# Shaping a minibinder against a PIN domain-containing protein

Our target was a PIN domain-containing protein: MRTIFIDTWGWINLFNRQECHHQQVSQIYQDIRNTHGTIITTDYVLDEVYTLLFKRVPFETAQKALEAISEAIERGYVSVIWMTPERFEATQELRRKFHDKPNISFTDLSSMVVMRELGISEILTGDAHFTHVGMGFVLLP

We started from this 94-residue minibinder: SDRSELERLMQRYIDLYFDIIADLSDEEERRRAQAAYARELKKLAEEGDLKGAFFLIEDLFIALMVMDVDDEGQDRAFDLWLEIKALYRRVARQ

Folding the sequences together gives this model.
């Protein structure tokens, strides 16, 4: 069973057809669904997604994306991991460890914490920061 | 009845979905898939498996929203989906 993490970049590329990686991202998403794999994301990621979609795409496109994400969560294709105080503290520790990389967002660090906790190595992202931290992450596409 | 109307809307969704994706797929494969979905819907409805029927349509909805298809078609499918979801929730509450 394949489990992947999808970050903000992945969700935006999935629902905004004008993104140059849209077709590759859509294919990966469909392959995971078709093989009954699991998609992991976080509440912090979805906060960014819901904010950015309504800023970048027409209302109807954003509305469709929100509905599709909600249904995927209800069906169990997508599992949302909630930030707990423990995960927040672990994220602060990563912030300190990677003080030399201030451009890695707190949301990205929180995603790394969740991926480590759950043993997930594959992430649907265009953000090379995930390979720069030496935690064994593999970028999709 | 609400159950009969729900089944009709679900079949309409299947037909709309395959019409929207006509340019993205091999015609022969599309026709076989459309027939398979219609048969499965009819089977689930005859068995009284309303939740299974709803999940069948939900899978098509989730897939369609991430496809590179015509915006007008996708919007029509979205509107029909909302109608199906609302009716399903009403029937499932009973």
């Amino acid at each position: 069973m394949r489990t992947i993490f999808i970050d903000t970049w992945g969700w935006i590329n999935l629902f905004n057809r004008q993104e140059c990686h849209h077709q590759q991202v859509s294919q990966i998403y469909q392959d995971i669904r078709n093989t009954h794999g699991t998609i992991i994301t976080t509440d912090y990621v979805l906060d960014e997604v819901y904010t950015l979609l309504f800023k970048r795409v027409p209302f109807e496109t954003a509305q469709k994306a929100l509905e599709a994400i909600s249904e995927a969560i209800e069906r169990g294709y997508v599992s949302v991991i909630w930030m707990t105080p423990e995960r927040f503290e672990a994220t602060q520790e990563l912030r300190r460890k990677f003080h030399d990389k201030p451009n890695i967002s707190f949301t990205d660090l929180s995603s790394m914490v969740v991926m480590r906790e759950l043993g997930i190595s594959e992430i649907l992202t265009g953000d090379a920061h995930f390979t720069h931290v030496g935690m064994g992450f593999v970028l999709l596409p | 009845s609400d159950r009969s109307e729900l089944e009709r809307l679900m079949q309409r969704y299947i037909d709309l979905y395959f019409d929207i994706i006509a340019d993205l797929s091999d015609e022969e494969e599309r026709r076989r898939a459309q027939a398979a979905y219609a048969r499965e819907l009819k089977k689930l409805a005859e068995e009284g498996d309303l939740k299974g029927a709803f999940f069948l349509i939900e899978d098509l909805f989730i897939a369609l929203m991430v496809m590179d298809v015509d915006d007008e078609g996708q919007d029509r499918a979205f509107d029909l989906w909302l109608e199906i979801k609302a009716l399903y929730r009403r029937v499932a509450r009973q």

The site was mostly helical. It ran from the target's Leu14, Phe15 and loop residue Arg17, past Tyr29 and Gln30, to a highly charged stretch including Lys64, Glu67, Glu71 and Arg75. The binder met it with helices 3 and 4 and the loop between them.

Every structure here, and every verdict on binding, came from computation rather than measurement. Each round modified the best design so far, which I'll call the parent.

## 1. Aspartate 71 to proline

We began in binder helix 4, changing aspartate 71 to proline. The aspartate had formed a salt bridge with the target's Arg17. Under this swap, the predicted interaction was disfavoured, and we kept the parent. No reliable pose emerged, but proline lacks the charge and may also have strained the backbone.

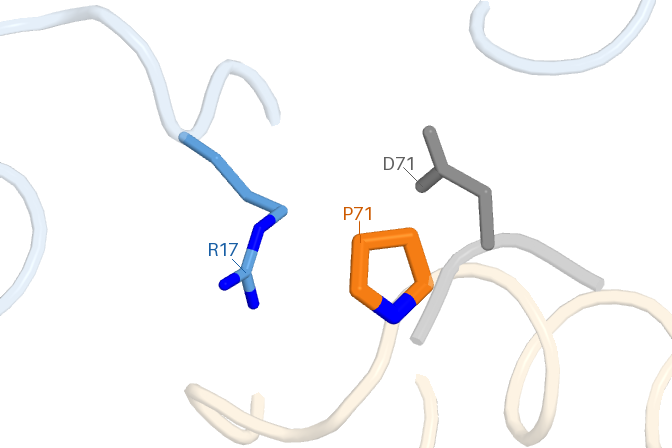
Aspartate 71 to proline beside Arg17, with the old side chain gray, the new one orange and target residues blue. Only one of the repeated predictions is pictured each time, with dashes for its possible hydrogen bonds; the description keeps to bonds found in a majority of the models.

## 2. Glutamate 58 to arginine

Next came glutamate 58 to arginine, in helix 3. The glutamate had paired with the target's Arg75, but also sat near the like charges of Glu71 and Glu74. Relative to the parent, predicted binding was stronger, so this became the new parent. Arginine formed salt bridges with both glutamates and still packed against Arg75. Relief of repulsion probably outweighed losses nearby, including binder Asp59's bridge to target Arg33.

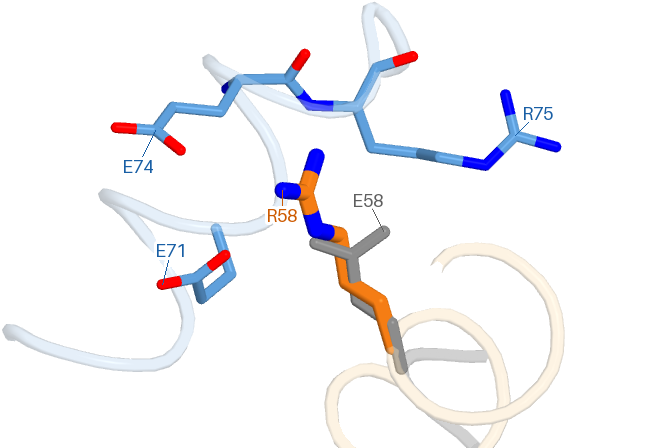
Glutamate 58 to arginine, with the target's Glu71, Glu74 and Arg75.

## 3. Phenylalanine 61 to alanine

On the same helix, we changed phenylalanine 61 to alanine. The ring had rested on the target's Glu67, Ala68 and Glu71. The computed effect was severely detrimental, and the swap was dropped. The variant could not be placed with confidence; presumably a methyl group left too much of that surface uncovered.

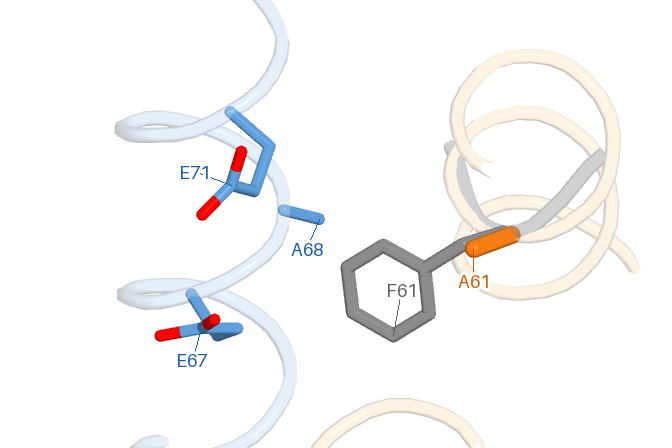
Phenylalanine 61 to alanine, laid onto the parent's pose, with the target's Glu67, Ala68 and Glu71.

## 4. Glutamine 74 to tyrosine

In helix 4, we tried glutamine 74 to tyrosine. The glutamine had packed against the target's Lys64 and hydrogen-bonded to it. With tyrosine, the modelled interaction was strongly disfavoured, so the parent stayed. There was no trustworthy pose to inspect, though a bulky ring may not fit where a slender amide did.

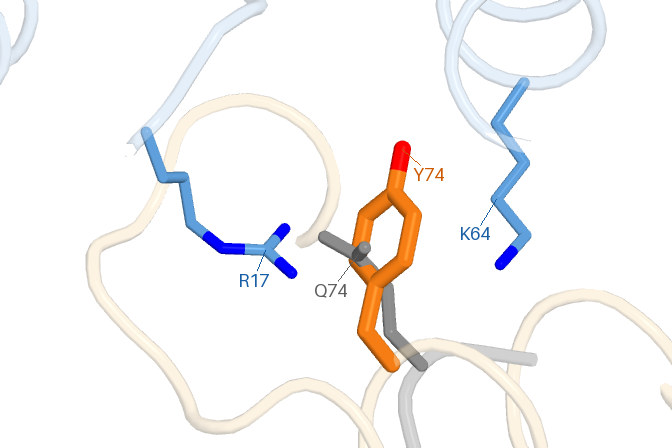
Glutamine 74 to tyrosine, with the target's Arg17 and Lys64.

## 5. Leucine 82 to methionine, lysine 85 to alanine

Two helix 4 swaps came together: leucine 82 to methionine and lysine 85 to alanine. The leucine had only grazed the target's Glu67, while the lysine bridged Glu67 and Glu71. Predicted binding became much weaker, and both were discarded. Losing those salt bridges was a plausible cause, but the pose was uncertain and neither swap was tested alone.

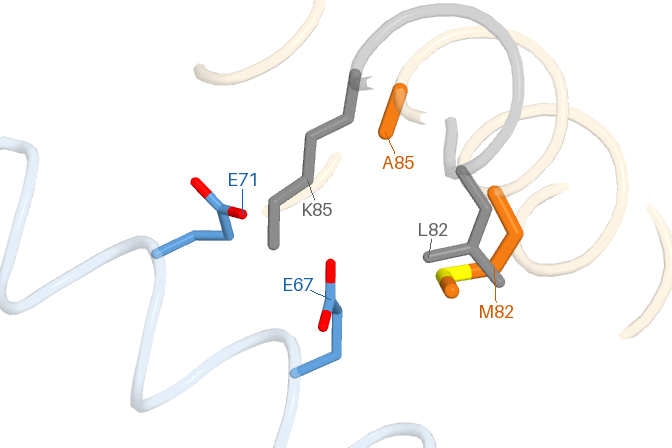
Leucine 82 to methionine and lysine 85 to alanine, with the target's Glu67 and Glu71.

## 6. Phenylalanine 61 to lysine

We returned to the ring lying across the target's Glu67, Ala68 and Glu71, changing phenylalanine 61 to lysine. The predicted effect was very unfavourable, and phenylalanine stayed. Again, no dependable pose appeared. Together with alanine, this suggested that the spot needed broad nonpolar packing, which a complementary charge could not replace.

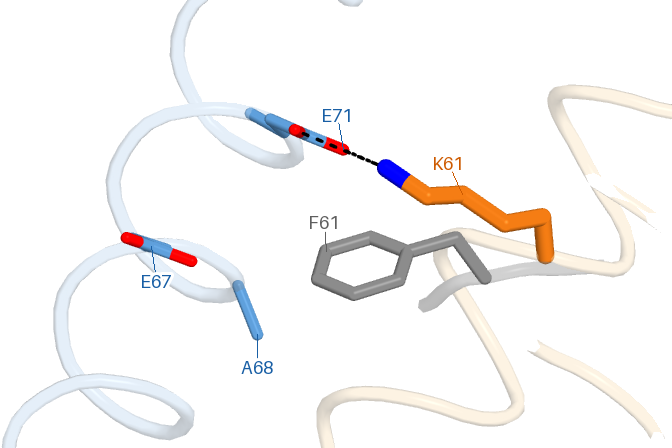
Phenylalanine 61 to lysine, with the target's Glu67, Ala68 and Glu71.

## 7. Arginine 58 to methionine

Then came arginine 58 to methionine, at the residue bridging the target's Glu71 and Glu74. The computed interaction was essentially unaffected, so we retained arginine. Methionine packed against Glu71 and Arg75 without any salt bridge. The earlier gain therefore probably owed more to removing a negative charge than to adding a positive one.

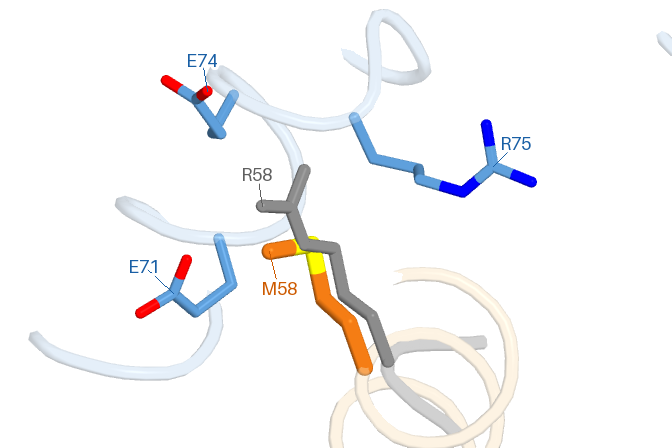
Arginine 58 to methionine, with the target's Glu71, Glu74 and Arg75.

## 8. Alanine 63 to methionine

Further along helix 3, we changed alanine 63 to methionine. The alanine had made only a backbone hydrogen bond to the target's Gln30. Predicted binding came out stronger, giving us a new parent. Methionine packed against Gln30 and Arg33, likely covering the nonpolar portions of those side chains. Elsewhere, binder Asp68 gained contact with target His22, while binder Ile62 lost touch with target Tyr29.

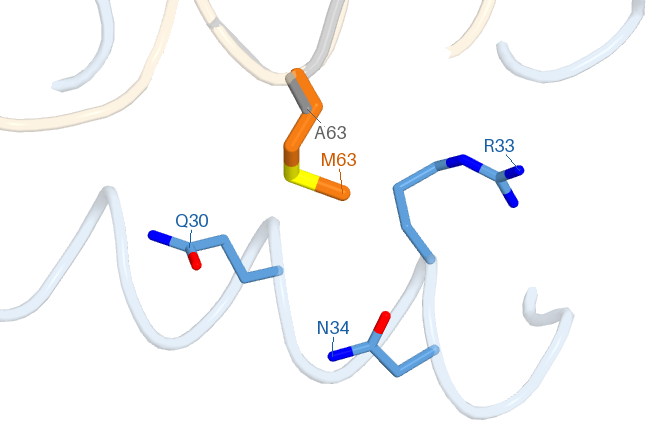
Alanine 63 to methionine, with the target's Gln30, Arg33 and Asn34.

## 9. Aspartate 75 to serine

In helix 4, we swapped aspartate 75 to serine. The aspartate had held a salt bridge with the target's Lys64. The modelled effect was about neutral, and the parent stood. Serine hydrogen-bonded to both Glu60 and Lys64, apparently a fair trade for the charge pair.

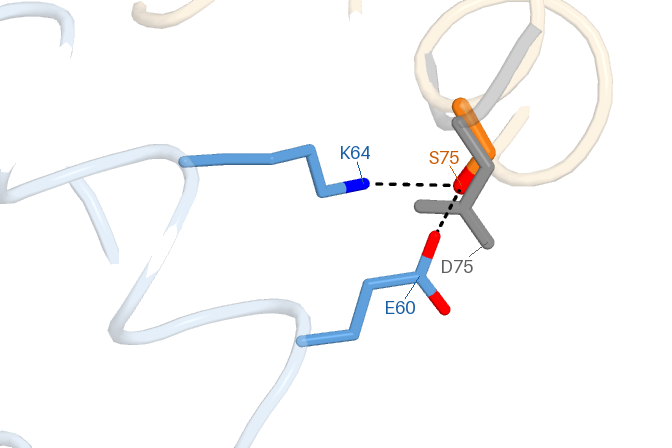
Aspartate 75 to serine, with the target's Glu60 and Lys64.

## 10. Aspartate 59 to tyrosine

Back in helix 3, we tried aspartate 59 to tyrosine. The aspartate had bridged to the target's Arg75, and both packed against and hydrogen-bonded to Tyr77. The predicted interaction was little changed, so aspartate remained. Tyrosine kept the Tyr77 packing and found a hydrogen bond to Asn34, while binder Ile62 regained target Tyr29. These gains seemed to offset the losses.

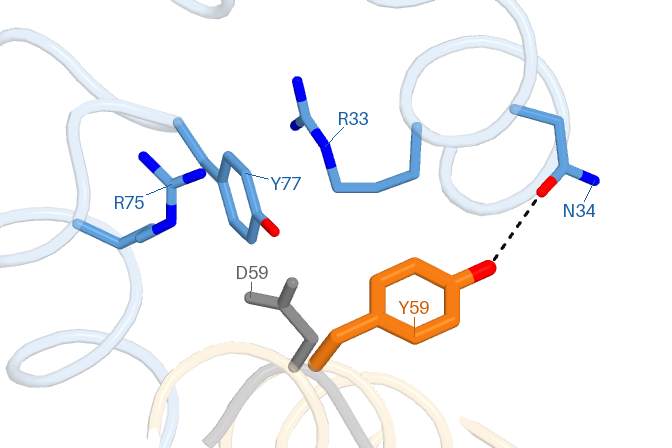
Aspartate 59 to tyrosine, with the target's Arg33, Asn34, Arg75 and Tyr77.

## 11. Valine 66 to isoleucine, glutamine 74 to lysine

This round combined valine 66 to isoleucine with glutamine 74 to lysine. The valine had nestled against the target's Leu14, Phe15 and Tyr29; the glutamine had hydrogen-bonded to Lys64. Computed binding was weaker than the parent's, and neither swap was kept.

Isoleucine extended its packing to Ser26 and Gln30. Lysine lost the hydrogen bond and set a positive charge beside Lys64, and binder Asp71 lost its bridge to target Arg17. Repulsion was one possibility, but we could not separate the swaps.

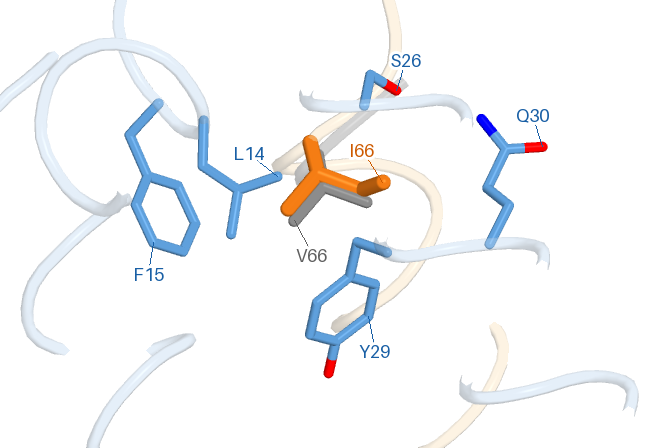
Valine 66 to isoleucine, with the target's Leu14, Phe15, Ser26, Tyr29 and Gln30.

## 12. Valine 66 to serine

Against that same target patch of Leu14, Phe15 and Tyr29, we changed valine 66 to serine. The predicted effect was detrimental, so valine stayed. Serine preserved a backbone hydrogen bond to Ser26 but no longer reached Phe15. A small polar group probably suited this hydrophobic patch poorly.

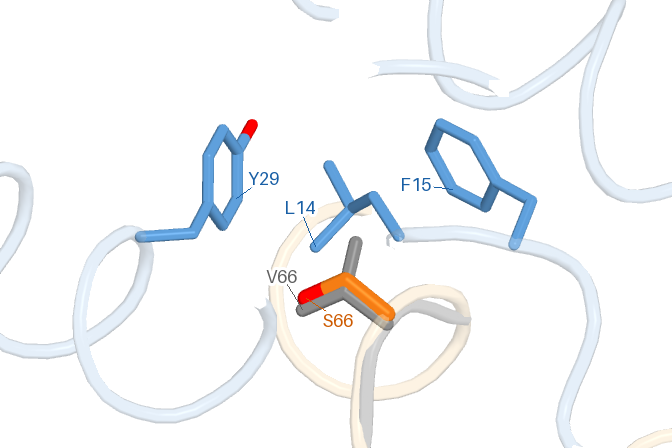
Valine 66 to serine, with the target's Leu14, Phe15 and Tyr29.

## 13. Methionine 63 to glutamate

Next was methionine 63 to glutamate, where the binder lay against the target's Gln30 and Arg33. The modelled interaction was disfavoured, and we kept methionine. Glutamate merely brushed Gln30 and formed no salt bridge with Arg33. As with alanine, the shortfall appeared to be packing.

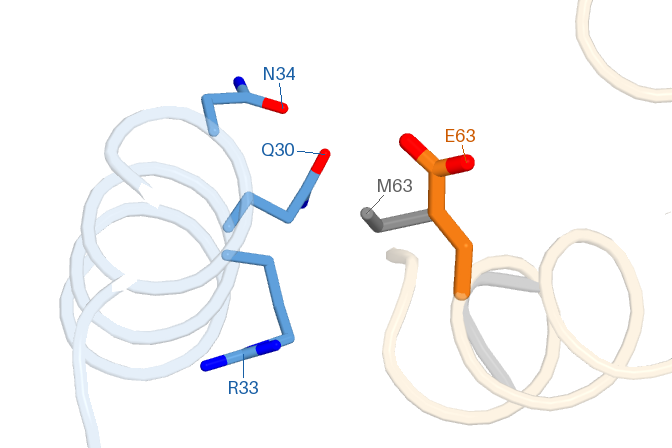
Methionine 63 to glutamate, with the target's Gln30, Arg33 and Asn34.

## 14. Aspartate 68 to threonine

In the binder's loop, we changed aspartate 68 to threonine. The aspartate had paired with the target's Arg17 and packed against His22. Predicted binding was far weaker, and the parent remained. Threonine scarcely reached either residue, and binder Gln74 and Phe78 also lost contacts. That salt bridge may have helped seat both the loop and helix 4.

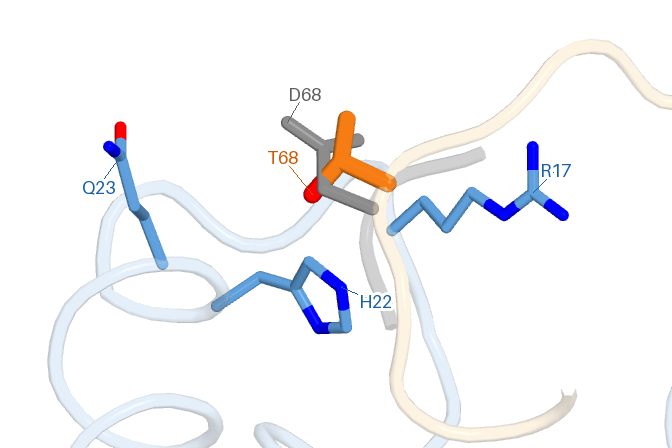
Aspartate 68 to threonine, with the target's Arg17, His22 and Gln23.

## 15. Methionine 67 to leucine

Next door, we swapped methionine 67 to leucine. The methionine had only skimmed the target's Arg17, His22, Ser26 and Gln30. The computed effect was favourable, and this became the parent. Leucine settled against Gln30; perhaps its less flexible, branched side chain held that contact more steadily.

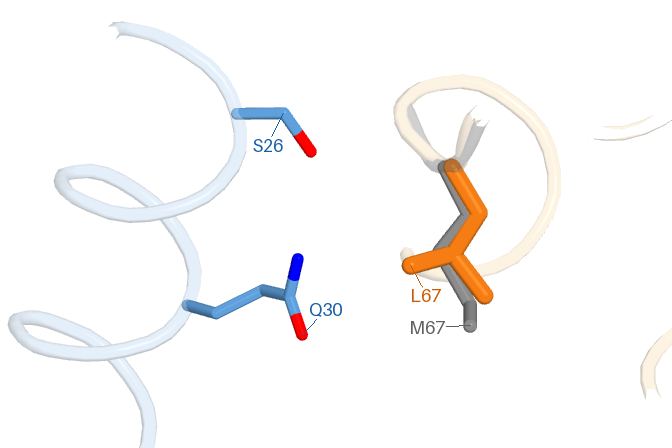
Methionine 67 to leucine, with the target's Ser26 and Gln30.

## 16. Phenylalanine 55 to aspartate, aspartate 75 to serine

Here we combined phenylalanine 55 to aspartate, in helix 3, with aspartate 75 to serine. The phenylalanine had no consistent target contact, while Asp75 bridged to the target's Lys64. The predicted interaction was favoured, and both swaps were carried forward.

Asp55 packed against target Arg75, though without a salt bridge, and Ser75 again hydrogen-bonded to target Glu60 and Lys64. Binder Met65 also gained contact with target Phe15. Serine's earlier neutrality hinted at a role for Asp55, but that swap was never tested alone, and the two may have cooperated.

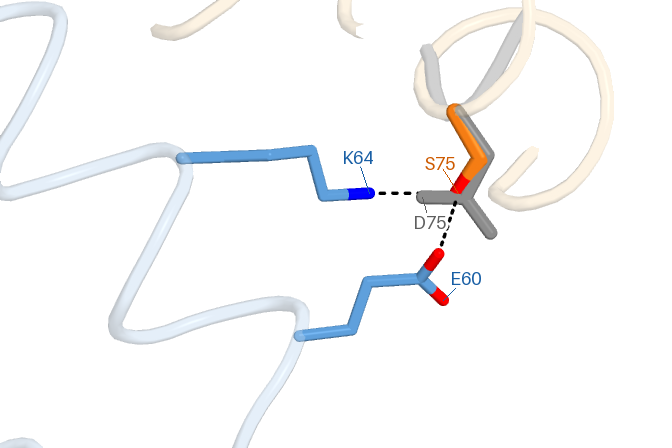
Aspartate 75 to serine, with the target's Glu60 and Lys64.

## What the predictions favoured

That round produced the best design overall: SDRSELERLMQRYIDLYFDIIADLSDEEERRRAQAAYARELKKLAEEGDLKGAFDLIRDLFIMLMVLDVDDEGQSRAFDLWLEIKALYRRVARQ

It carried Asp55, Arg58, Met63, Leu67 and Ser75. Its predicted binding was far better than the starting design's, with a confidently modelled interface.

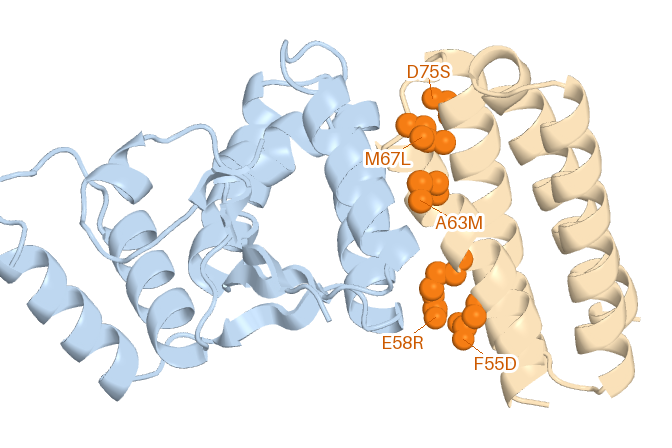
The whole final complex, with the target pale blue, the binder pale orange and side chains that differ from the start as orange spheres.

So what did this target want? The predictions favoured nonpolar packing along helix 3 and into the loop: Phe61 over the target's Ala68 and flanking glutamates, Val66 against Leu14, Phe15 and Tyr29, and Met63 and Leu67 around Gln30.

Around that packing, they favoured matched polar groups: binder Asp68 and Asp71 at target Arg17, Gln74 at target Lys64, and probably Lys85 at target Glu67 and Glu71. Binder position 58 accepted arginine or methionine, 59 aspartate or tyrosine, and 75 aspartate or serine, with serine favoured in company with Asp55.

They argued against an acid at binder position 58 or 63, a small or charged residue at 61, a small polar one at 66, a bulky ring at 74, and giving up either aspartate facing the target's Arg17.